Q: The target is a polyketide cyclase from Nocardioidaceae.

Target sequence: MSFEYEHTVTTTATPGDVWALWSNVGCWHRWDPAVDQVAIEGHFGEGAAGTLVLTSGVEAPFILEIVEPCARYLDRVTLGDLVVRIDHQVKETAEGSEITVRTTIEGPAAEEVGPMVTADTPRALETLVAMAEKRP

Starting nanobody: EVQLLESGGGEVQPGGSLRLSCAASGFAVSTVYMNWYRQAPGKQREWVSTILTIGYIVYAESVKGRFTISRDNAKNTLYLQMSSLRAEDTAVYYCARIDEYVRSGHVWGQGTLVTVKP

A: All structures and binding effects here are model predictions, so experiments might show something different.

Q: If Y56F+E100A were built, would it beat the starting nanobody at binding?

A: Probably not; it is predicted to fall far short. Binder Y56, in CDR2, hydrogen-bonds to the backbone of target L79, D81 and L82, while binder E100 touches target T55 near the like-charged D120. The variant has no reliable pose. Losing the tyrosine hydroxyl is a plausible cause, though neither substitution is isolated.

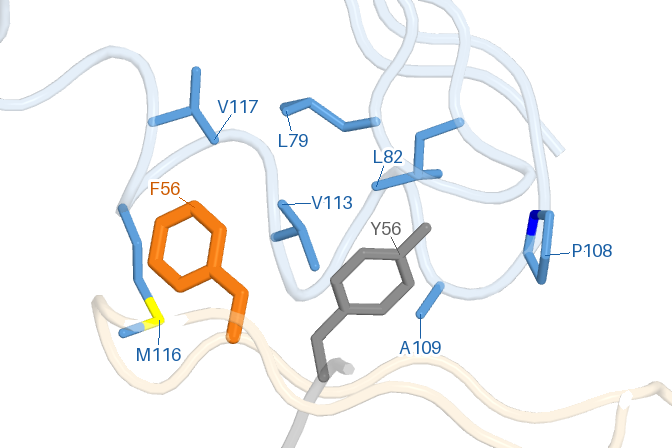
Y56F near target L79, L82 and V113, with the old side chain gray, the new one orange and target residues blue. Here and below, any dashes link polar atoms that lie close in one sampled model; the description keeps to bonds found in a majority of the models.

Q: What happens to binding with Y33R?

A: It is predicted to drop sharply. Binder Y33, in CDR1, rests against target S56 and M116, whereas arginine yields no dependable pose. A flexible, charged chain probably replaces that ring poorly.

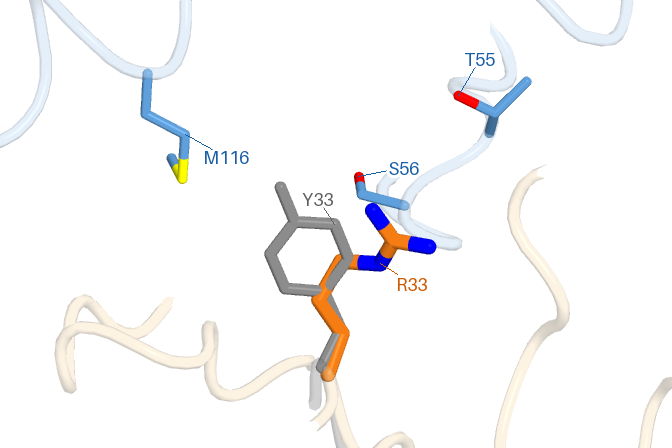
Y33R beside target T55, S56 and M116.

Q: If I54T were the only difference, would binding stay the same?

A: No, predicted binding falls steeply. Binder I54, in CDR2, lies against target E112, V113 and M116; with threonine, the placement becomes uncertain. This patch seems to need a larger, more hydrophobic partner.

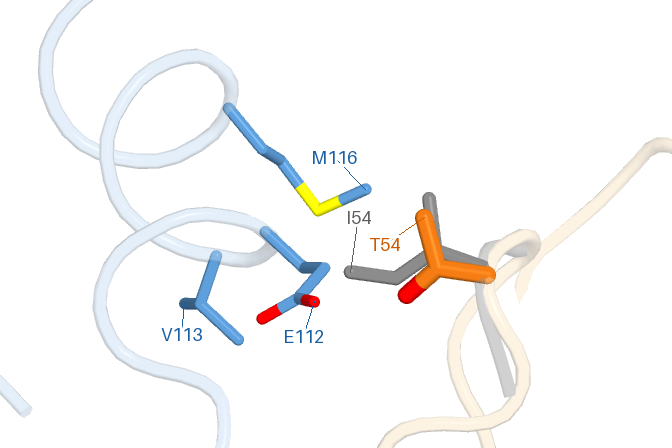
I54T, laid onto the earlier pose, near target E112, V113 and M116.

Q: Would Y56G beat the running best?

A: No, it is expected to be far weaker, so the start remains the running best. Besides its hydrogen bonds, binder Y56 nestles among target L79, L82, A109 and V113. Glycine gives no trustworthy pose, presumably because that whole anchor disappears.

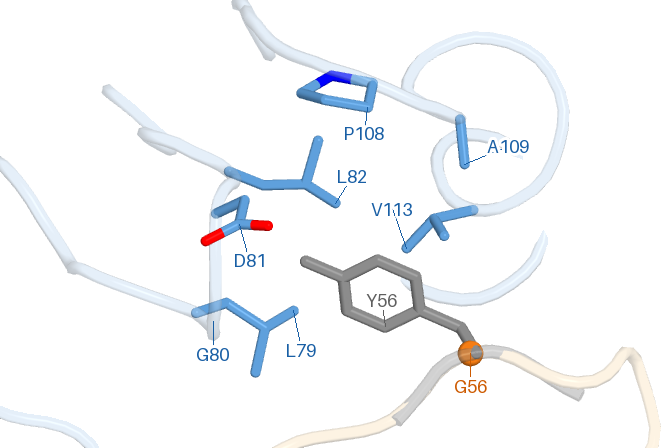
Y56G, laid onto the earlier pose, near target L79, D81, L82 and V113.

Q: What does T53P do to binding?

A: Predicted binding goes up, making this the running best. Binder T53 only grazes target M116, while proline sits against it, and binder I98 gains contact with target G57. Proline may hold CDR2 in a better-fitting shape.

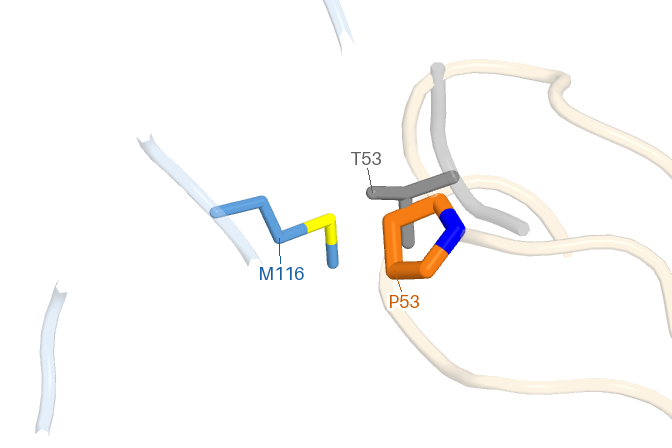
T53P beside target M116.

Q: With Y101V as the only change, would binding remain the same?

A: Yes, roughly, in the prediction, and it is not kept. Binder Y101, in CDR3, merely brushes target P33, D120 and R123. Valine makes no lasting contact, and binder E100 leaves target T55, suggesting these contacts matter little.

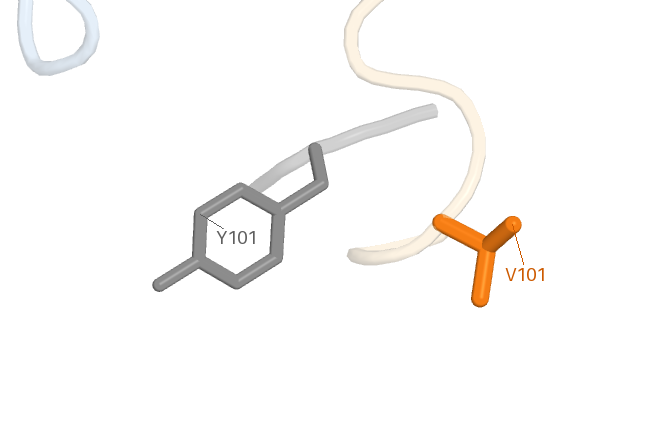
Y101V, with the old binder laid onto the new pose and no target residue close enough to draw.

Q: If Y33N+N35H were built, would it outdo the running best?

A: Probably not; it is modelled as far weaker. Binder Y33 meets target S56 and M116, and binder N35 hydrogen-bonds to the S56 backbone. The variant cannot be placed reliably, perhaps because both CDR1 supports change together.

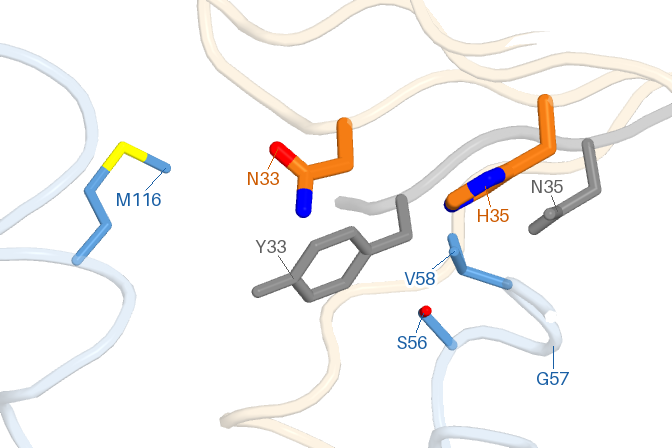
Y33N+N35H near target S56, G57, V58 and M116.

Q: What happens to binding with P53L+E100Q?

A: It is predicted to go down. Binder L53 only skims target M116, where proline sits closely, while Q100 keeps E100's contact with target T55. That points tentatively to the loss of proline.

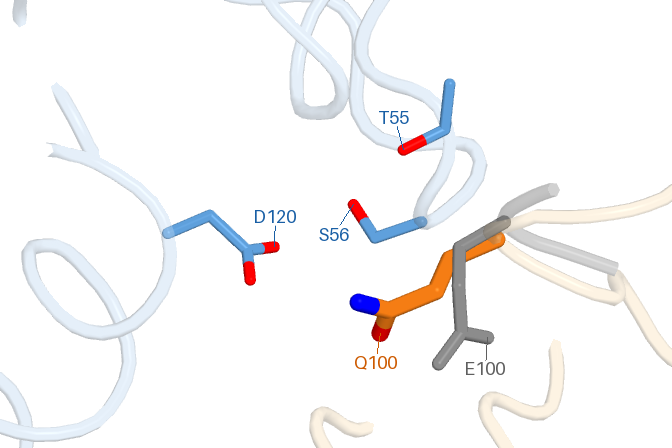
E100Q near target T55, S56 and D120.

Q: Would Y33N alone leave binding unchanged?

A: No, modelled binding decreases. Binder N33 still reaches target S56, but both it and binder P53 lose target M116, so the ring's bulk appears useful. The drop is milder than with Y33N+N35H, implying that histidine adds harm in that pair.

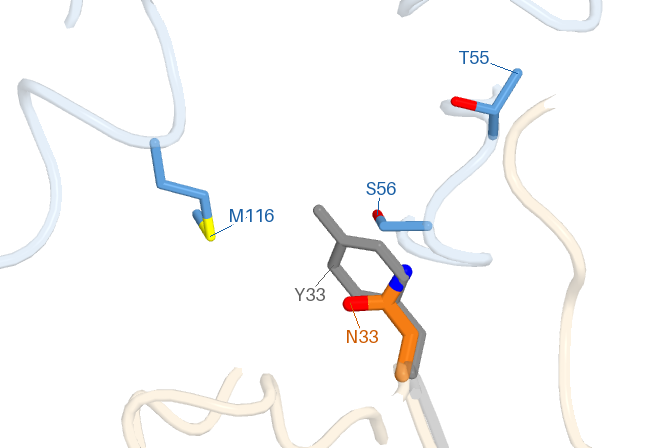
Y33N beside target T55, S56 and M116.

Q: Would an L52F design bind better than the running best?

A: Most likely, yes: the predicted gain is large, and it becomes the running best. Binder L52 touches target M116, whereas phenylalanine meets target L79. Binder V58 also gains target G80, although binder I98 loses target G57. The larger ring may extend hydrophobic coverage while its neighbours still cover M116.

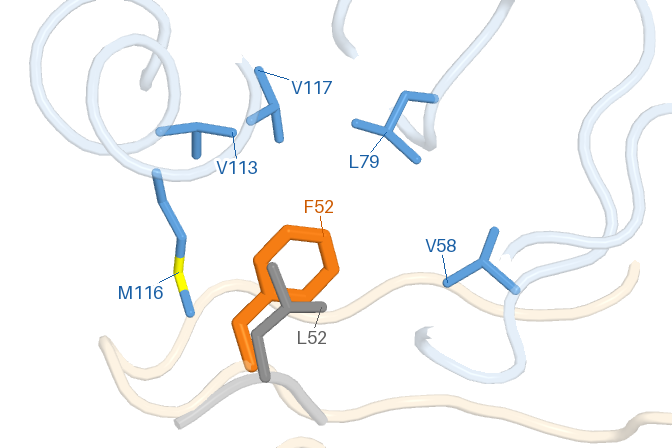
L52F among target V58, L79, V113 and M116.

Q: How does binding respond to P53L+V58M?

A: It is expected to fall sharply. Binder P53 contacts target M116, and binder V58 contacts target L79 and G80; the variant has no credible pose. Lost loop rigidity or crowding by methionine could be responsible.

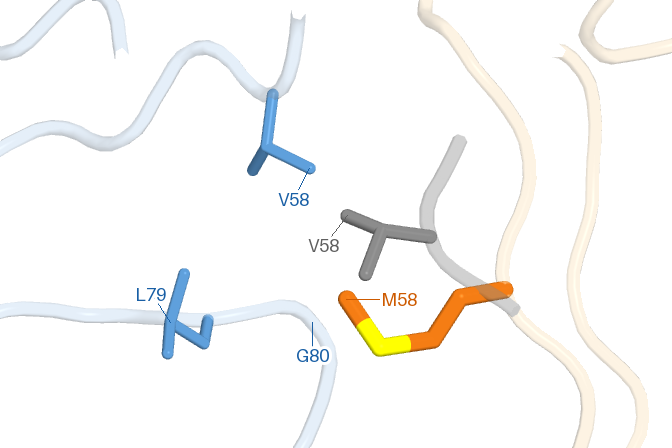
Binder V58M near target V58, L79 and G80.

Q: If T50D were the only difference, would binding hold steady?

A: No, a large decrease is predicted. Binder T50, in CDR2, leans on target V58, and aspartate leaves the pose unresolved. Burying a charge against valine is probably costly.

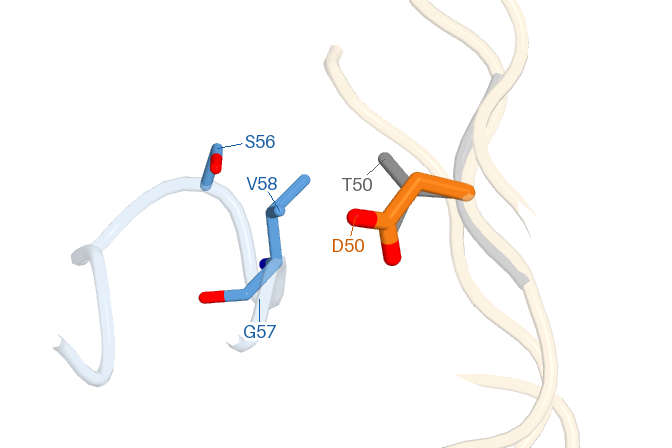
T50D, laid onto the earlier pose, near target S56, G57 and V58.

Q: Assuming I98P+R103K were built, would it beat the running best?

A: Yes, according to the prediction, and both CDR3 substitutions carry forward. Binder I98 only grazes target T55 and S56, while proline settles against S56. Binder R103 hydrogen-bonds to target H29; lysine bonds to the backbone of target H29, D32 and V35 and touches P33 and T55. Its compact ammonium group may suit clustered carbonyls, but the credit cannot be divided.

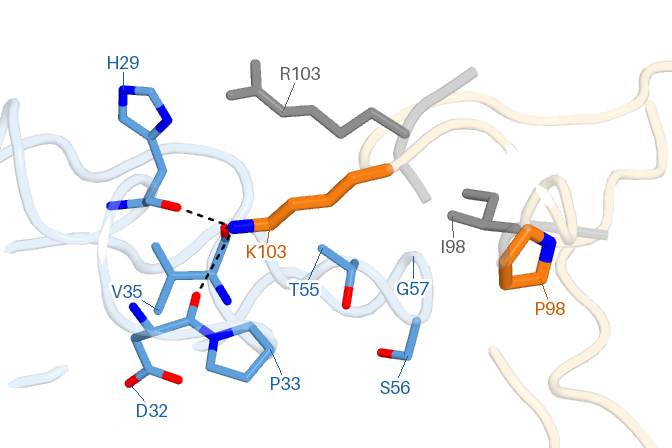
I98P+R103K near target H29, D32, V35, T55 and S56.

Q: What happens to binding with S104G?

A: It is predicted to stay about level, so serine remains. Binder S104 touches and hydrogen-bonds to target D36, whereas glycine just brushes D36 and T55. Binder Y56 also loses its packing with target L79 and its bond to L82. The contacts do not explain why this costs so little.

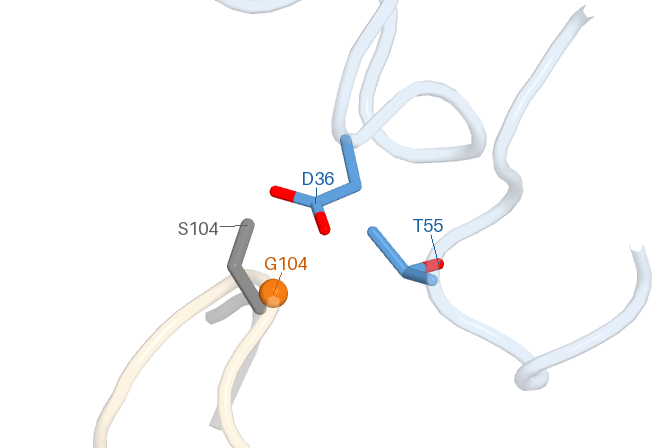
S104G beside target D36 and T55.

Q: Would binding be the same with I54V+V58L?

A: No, computed binding decreases. Binder V54 keeps target M116 but loses E112 and V113. Binder L58 keeps target L79 and trades target G80 for target V58, while binder F52 loses L79. Either valine's shorter reach or leucine's extra bulk may loosen the fit.

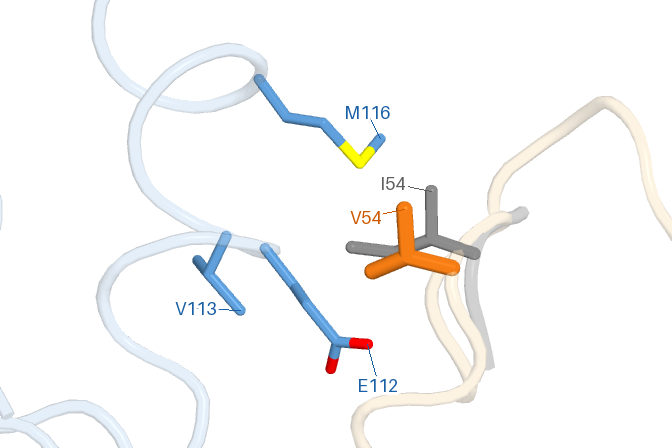
I54V beside target E112, V113 and M116.

Q: Would N35T+K103Q bind better than the running best?

A: Probably not; it is predicted to fall short. Binder T35 lacks N35's bond to the target S56 backbone, only skimming S56 and G57. Binder Q103 loses lysine's backbone bonds and holds no stable contact. Either loss could matter.

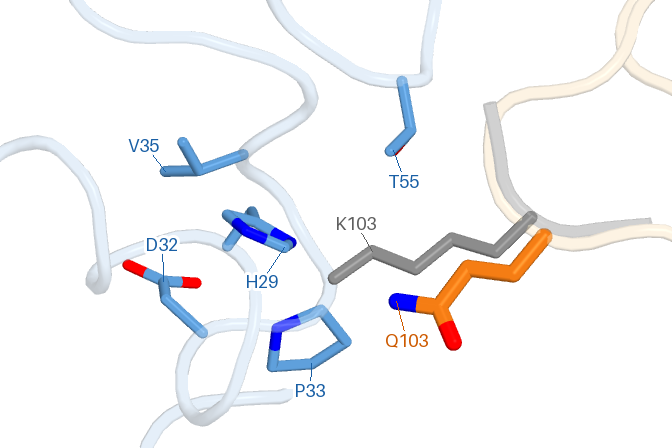
K103Q near target H29, D32, P33, V35 and T55.

Q: What does Y33N+N35H do to binding in the present running best?

A: Predicted binding drops greatly, and the nanobody adopts a different pose. Both positions leave target S56: binder N33 hydrogen-bonds to target D81 and the L79 backbone, while binder H35 bonds to D81 and touches target P108. These new contacts apparently fail to compensate for the original arrangement.

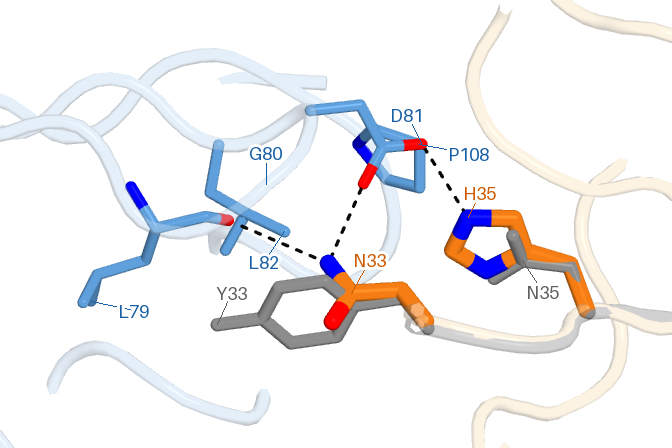
Y33N+N35H near target L79, D81 and P108, with the old binder laid onto the new pose.

Q: Which design ranks best overall?

A: T53P+L52F+I98P+R103K, which has a confidently modelled interface and is predicted to bind far better than the start.

Its sequence: EVQLLESGGGEVQPGGSLRLSCAASGFAVSTVYMNWYRQAPGKQREWVSTIFPIGYIVYAESVKGRFTISRDNAKNTLYLQMSSLRAEDTAVYYCARPDEYVKSGHVWGQGTLVTVKP

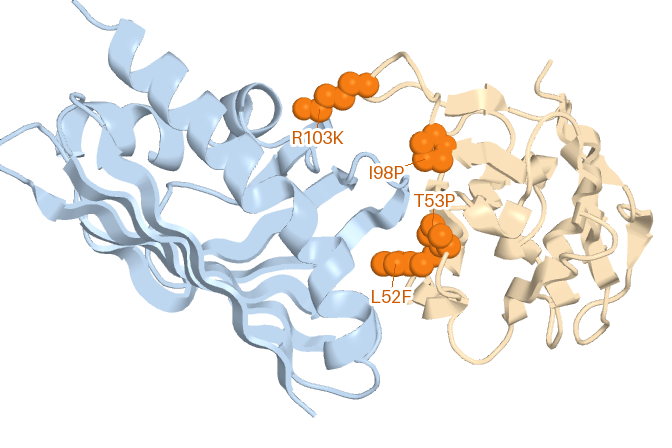
The final complex, with the target pale blue, the binder pale orange and side chains that differ from the start as orange spheres.

Q: What does this target want from a binder?

A: The predictions favor a closely fitted, hydrophobic CDR2 over target L79, V113 and M116: aromatic F52, rigid P53, branched I54 and V58, and Y56, which combines packing with backbone hydrogen bonds. Beside that patch, binder K64 forms a salt bridge with target D81.

Along target S56 to E59, they favor the binder's aromatic Y33, hydrogen-bonding N35 and small, uncharged T50. Framework Y37 and W47 also contact this stretch, though, like K64, they are never varied. In CDR3, they favor P98 paired with a K103 that reaches the target backbone, while binder positions 101 and 104 appear more tolerant.

They disfavor arginine at binder position 33, aspartate at 50 and smaller side chains at 33, 54 or 56. Designs replacing binder N35, P53, V58 or K103 also rank lower, although that evidence comes only from paired substitutions.